# Designing a minibinder for laminin gamma-2

The target is the laminin IV type A domain of mouse laminin subunit gamma-2.

Target sequence: QDVDGWKAVQRNGAPAKLHWSQRHRDVFSSARRSDPVYFVAPAKFLGNQQVSYGQSLSFDYRVDRGGRQPSAYDVILEGAGLQIRAPLMAPGKTLPCGITKTYTFRLNEHPSSHWSPQLSYFEYRRLLRNLTALLIRATYGEYSTGYIDNVTLVSARPVSGAPAPWVER

Starting minibinder: MRYVDLSGTRPRSGPRELRIPLDPDTVEVEEDDDFMMVYLEYEGREATIEMFKDDDGTWDAVFFYNGEDEAMPFSYKKQ

All structures and binding outcomes here are computational predictions, and none has been measured.

## Trial 1: Positions 30 and 35

Does changing the binder's glutamate 30 to aspartate and phenylalanine 35 to tryptophan compromise binding? Yes, predicted binding suffers. In the starting design, Glu30 hydrogen-bonds to the target's Ser21 and the backbone of Gln22 and Arg23, while Phe35 rests against target His19 and Phe28. The variant has no reliable pose to show which substitution matters, and the starting design remains the parent sequence.

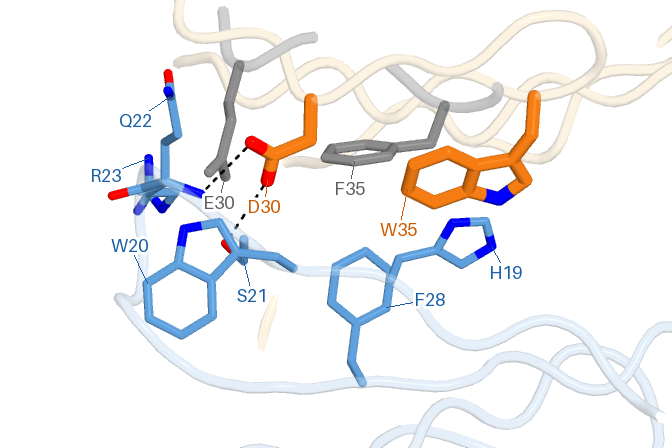
Glutamate 30 to aspartate and phenylalanine 35 to tryptophan near target His19, Ser21 and Phe28, with old side chains gray, new ones orange and target residues blue. Throughout, dashed lines are the polar contacts of just the one model drawn; only those that persist from model to model count as bonds in the text.

## Trial 2: Positions 30, 54 and 67

Do glutamate 30 to tryptophan, aspartate 54 to glutamate and glycine 67 to phenylalanine make a weaker binder? Yes, weaker in the prediction, with an uncertain pose. Tryptophan probably cannot replace Glu30's hydrogen bonds, though disturbing Asp54's salt bridge to target Arg32 or adding bulk near target Cys97 could also contribute.

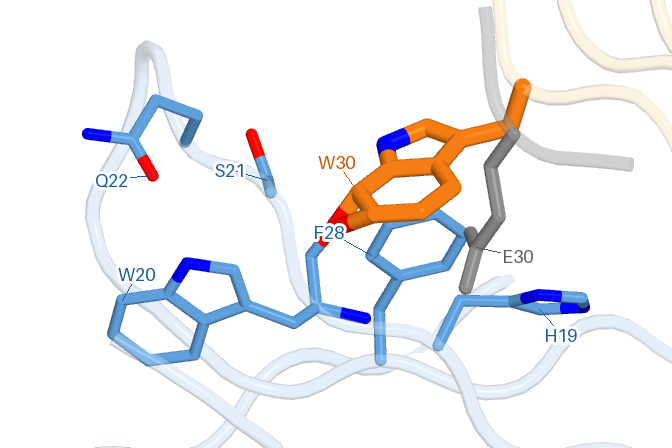
Glutamate 30 to tryptophan near target Ser21 and Gln22, with the old binder overlaid on the new pose.

## Trial 3: Positions 35, 50 and 73

Do phenylalanine 35 to tryptophan, glutamate 50 to glutamine and proline 73 to leucine raise, lower or preserve binding? They raise predicted binding, giving a new parent sequence.

Glu50 forms a salt bridge with target Arg65 but sits near the target's negatively charged Asp64. Neutral Gln50 gives up that bridge and hydrogen-bonds to target Asp64, Thr145 and Tyr147, plausibly replacing repulsion with a favorable contact. Trp35 and Leu73 keep their predecessors' partners, but may share the credit.

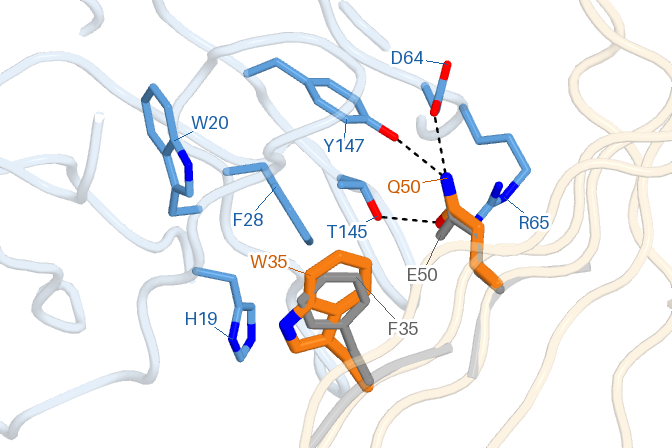
Glutamate 50 to glutamine and phenylalanine 35 to tryptophan, with target His19, Phe28, Asp64, Thr145 and Tyr147.

## Trial 4: Positions 13 and 35

What consequence do serine 13 to asparagine and tryptophan 35 to phenylalanine have? Essentially none for predicted binding, so the parent sequence stays. Loop position 13 makes no lasting contact, and either ring at 35 lies against target His19 and Phe28. This suggests the previous gain owes more to Gln50 or Leu73.

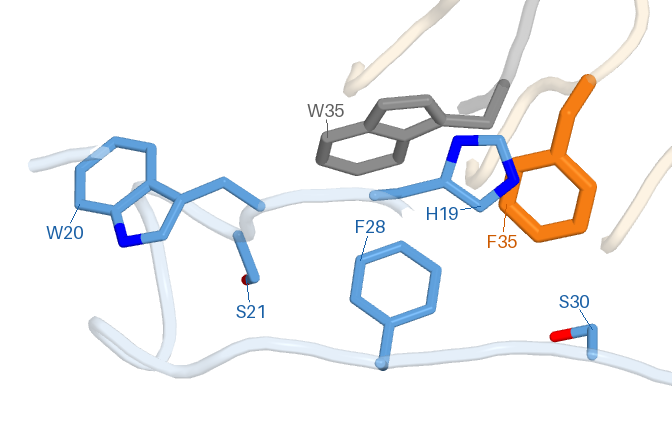
Tryptophan 35 to phenylalanine beside target His19, Phe28 and Ser30.

## Trial 5: Positions 37, 50 and 53

Do methionine 37 to phenylalanine, glutamine 50 to glutamate and lysine 53 to glutamate compromise binding? Yes, severely in the prediction, leaving no dependable pose. Glu50 presumably restores the repulsion with target Asp64, and a rigid ring may fit against target Phe28 less easily than flexible Met37. Lys53 hydrogen-bonds to target Lys17 through its backbone, which glutamate could also do.

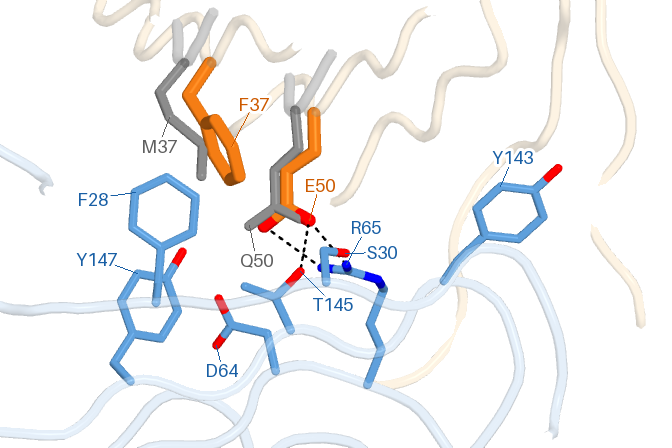
Glutamine 50 to glutamate and methionine 37 to phenylalanine, with target Phe28, Asp64 and Tyr147.

## Trial 6: Positions 30 and 64

Is the binder weaker with glutamate 30 to threonine and phenylalanine 64 to glutamine? Yes, it is predicted to be weaker, and its placement is unclear. Threonine may be too short for Glu30's hydrogen bonds, while glutamine lacks the flat ring that Phe64 lays against target Asp64 and Arg65.

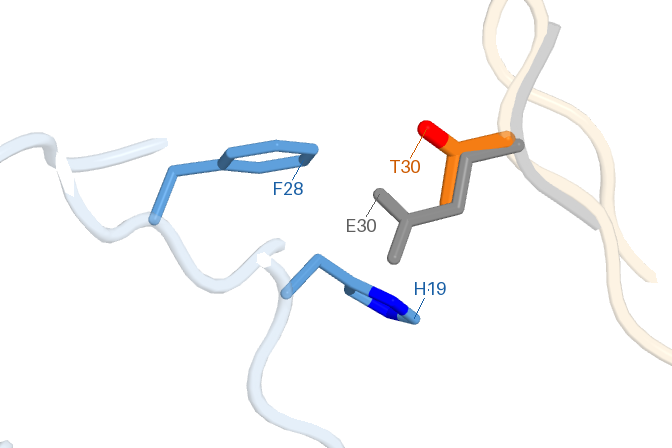
Glutamate 30 to threonine with target His19 and Phe28, the old binder superimposed on the new pose.

## Trial 7: Positions 54 and 69

Which way do aspartate 54 to tryptophan and aspartate 69 to tryptophan move binding? Predicted binding rises sharply, and both enter the parent sequence.

The aspartates form salt bridges with target Arg32 and Arg68. In their place, Trp54 on a strand spreads across target Ser30, Ala31, Arg32 and Tyr143, while Trp69 in a loop meets target Arg65, Glu142 and Tyr143. Binder Asp56 takes over the bridge to Arg32. The large rings probably help by burying more surface, though their contributions cannot be separated.

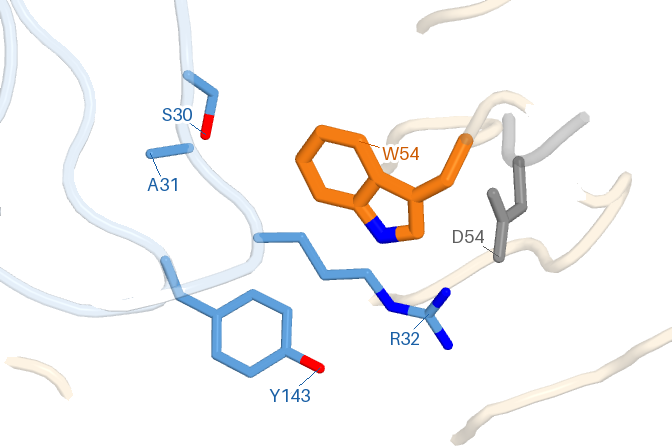
Aspartate 54 to tryptophan among target Ser30, Ala31, Arg32 and Tyr143.

## Trial 8: Positions 35, 58 and 69

What happens with tryptophan 35 to phenylalanine, threonine 58 to serine and tryptophan 69 to asparagine? Modelled binding becomes far weaker, without a trustworthy pose. All three shrink side chains that touch the target, including Thr58 against target Arg32. The losses may add up, since Phe35 is tolerated in trial 4.

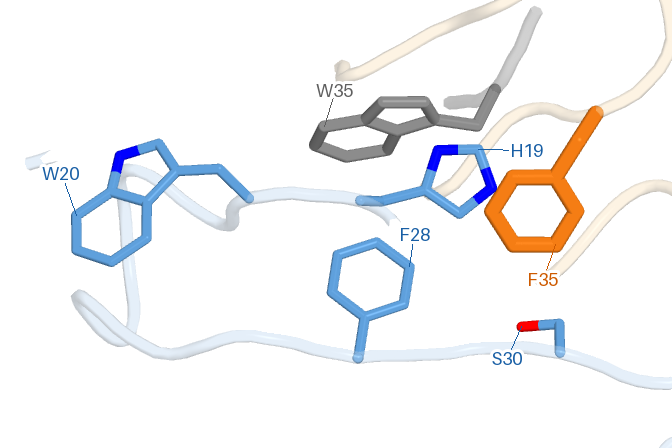
Tryptophan 35 to phenylalanine near target His19, Trp20 and Phe28.

## Trial 9: Positions 12 and 28

Do arginine 12 to tryptophan and glutamate 28 to aspartate compromise binding? Yes, computed binding falls. Trp12 removes a positive charge near target Arg65 but finds no stable partner, and Asp28 keeps the salt bridge to target Arg23. Contacts elsewhere are both gained and lost, leaving no clear explanation.

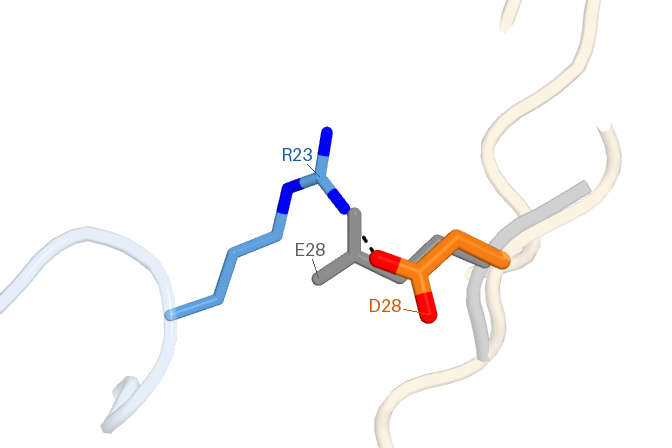
Glutamate 28 to aspartate beside target Arg23.

## Trial 10: Positions 30, 53 and 69

Do glutamate 30 to aspartate, lysine 53 to glutamate and tryptophan 69 to asparagine make a weaker binder? No, it is predicted to be stronger, and becomes the parent sequence.

Asp30 keeps the hydrogen bond to target Ser21 and trades those to the target backbone for one to His24. Glu53 retains its backbone bond to target Lys17. Asn69 replaces ring packing with hydrogen bonds to target Arg65, Gly66 and Arg68. Asp30 and Asn69 each appear in an earlier setback, so their value probably depends on the residues around them.

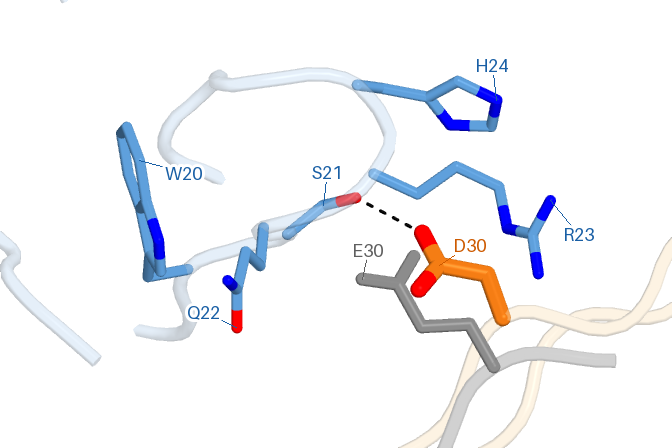
Glutamate 30 to aspartate with target Ser21, Arg23 and His24.

## Trial 11: Positions 34, 58 and 71

Do aspartate 34 to arginine, threonine 58 to aspartate and alanine 71 to methionine raise, lower or preserve binding? They lower predicted binding greatly, and no convincing pose emerges. Arg34 would turn a salt bridge with target Lys17 into repulsion. Met71 may crowd target Arg65, and Asp58 may alter the hydrogen bond to target Arg32.

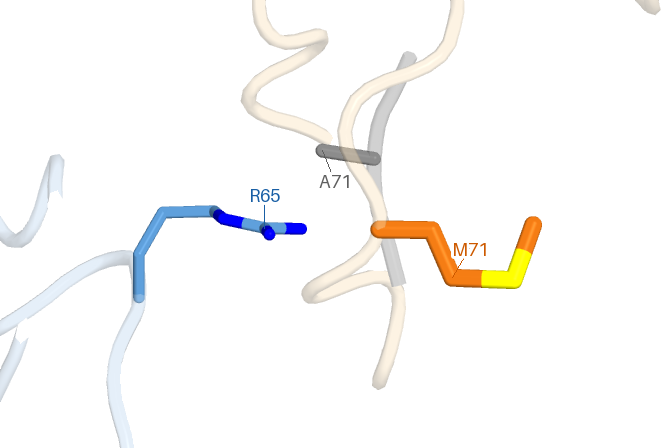
Alanine 71 to methionine beside target Arg65.

## Trial 12: Positions 30, 54 and 68

What follows from aspartate 30 to phenylalanine, tryptophan 54 to tyrosine and glutamate 68 to tryptophan? Expected binding becomes much weaker, with the pose unresolved. Phenylalanine cannot make Asp30's side-chain hydrogen bonds, and tyrosine probably covers less target surface than Trp54. Glu68 only grazes target Arg65 and Cys97, so its role is harder to judge.

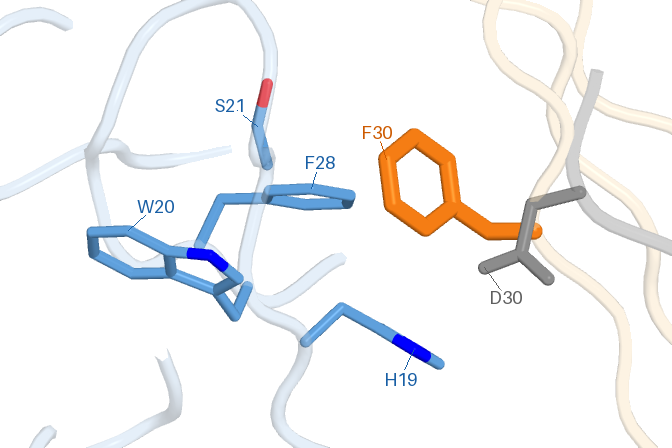
Aspartate 30 to phenylalanine near target His19 and Ser21, with the old binder overlaid on the new pose.

## Trial 13: Positions 39 and 71

Do tyrosine 39 to leucine and alanine 71 to glutamate compromise binding? Yes, predicted binding drops steeply, and the binder cannot be placed reliably. Leucine removes the ring resting on target His24. Glutamate might seem a natural partner for target Arg65, but this second setback involving a larger residue at 71 hints at limited room.

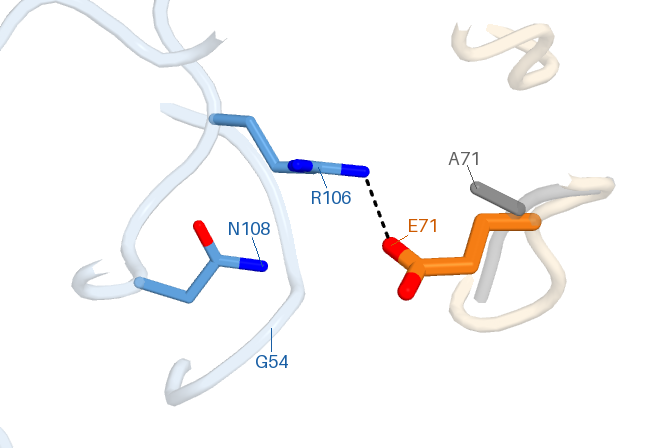
Alanine 71 to glutamate with target Gly54, Arg106 and Asn108, the old binder superimposed on the new pose.

## Trial 14: Positions 35 and 62

Is the binder weaker with tryptophan 35 to tyrosine and valine 62 to tryptophan? No, it is about equivalent in the prediction, and the parent sequence stays. Tyr35 still meets target His19 and Phe28, while Trp62 keeps target Tyr143 and exchanges Arg65 for Ser30. Both add hydrogen bonds to the target backbone, perhaps offset by contacts lost at binder Glu28.

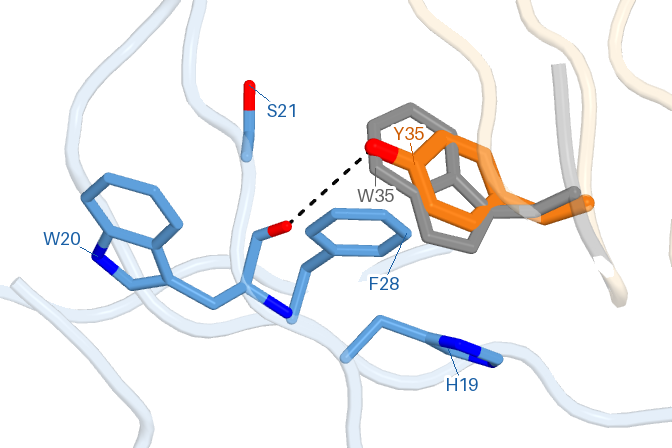
Tryptophan 35 to tyrosine beside target His19, Trp20 and Phe28.

## Trial 15: Positions 30, 35 and 69

Do aspartate 30 to glutamate, tryptophan 35 to phenylalanine and asparagine 69 to aspartate raise, lower or preserve binding? They lower modelled binding. Glu30 regains its bonds to the target backbone but loses His24, and Phe35 loses target Ser21. Asp69 forms a salt bridge with target Arg68 but loses Gly66. Binder Glu28 also releases target His24, suggesting that the parent's hydrogen-bond network fits better overall.

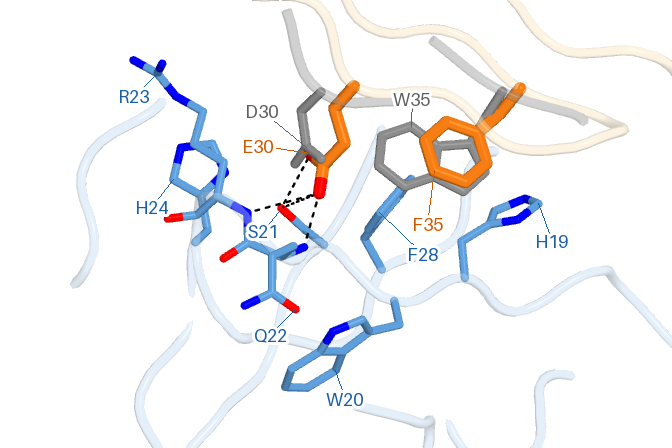
Aspartate 30 to glutamate and tryptophan 35 to phenylalanine, with target Ser21, His24 and Phe28.

## Trial 16: Positions 52 and 54

What consequence do phenylalanine 52 to isoleucine and tryptophan 54 to glycine have? Predicted binding becomes far weaker, with no credible pose. Phe52 covers target His19, Phe28 and Ser30, next to the patch under Trp54. Removing both rings probably hollows out the interface, and glycine may also loosen the strand.

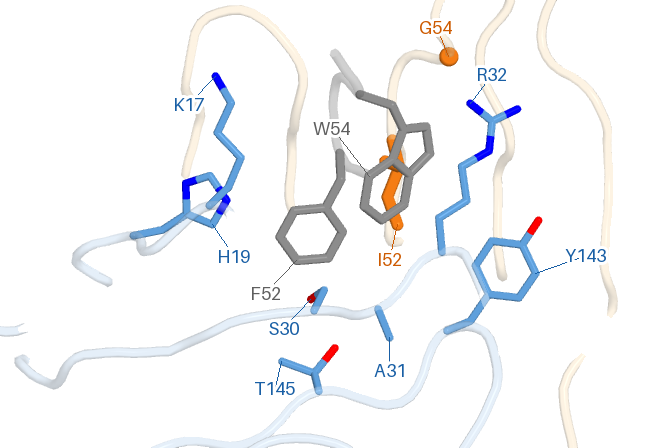
Phenylalanine 52 to isoleucine and tryptophan 54 to glycine, with target His19, Ser30, Arg32 and Tyr143.

## What this target wants

The best design comes from trial 10 and is predicted to bind far better than the start. It carries Asp30, Trp35, Gln50, Glu53, Trp54, Asn69 and Leu73.

Final sequence: MRYVDLSGTRPRSGPRELRIPLDPDTVEVDEDDDWMMVYLEYEGREATIQMFEWDDGTWDAVFFYNGENEAMLFSYKKQ

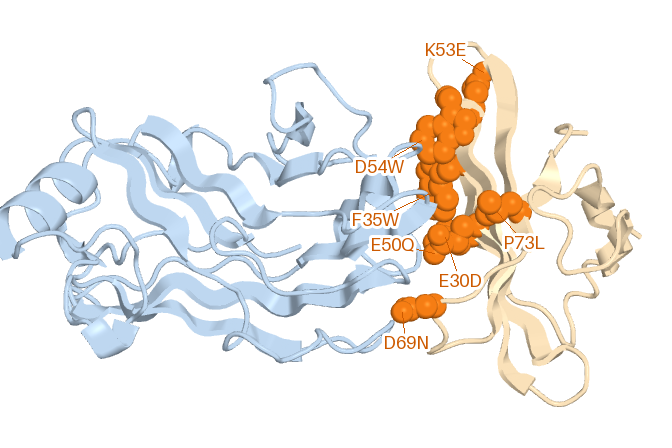
The final complex, with the target pale blue, the binder pale orange and side chains that differ from the start as orange spheres.

The predictions favor aromatic side chains at binder positions 35, 52 and 54, covering the target from His19 and Phe28 across to Arg32 and Tyr143. Position 35 accepts different rings in some settings, while the best designs have tryptophan at 54.

Around these, they favor well-matched polar groups: neutral glutamine at 50 beside target Asp64, acids at 28 and 30 facing target Ser21, Arg23 and His24, and a hydrogen-bonding residue at 69. Binder Asp34 pairs with target Lys17, and binder Asp56 and Asp60 with target Arg32.

They disfavor combinations that put rings at 30, negative charge at 50, positive charge at 34 or bulk at 71, or that strip the rings from 39, 52, 54 or 64. Every trial changes several residues, so each single-position preference remains an inference.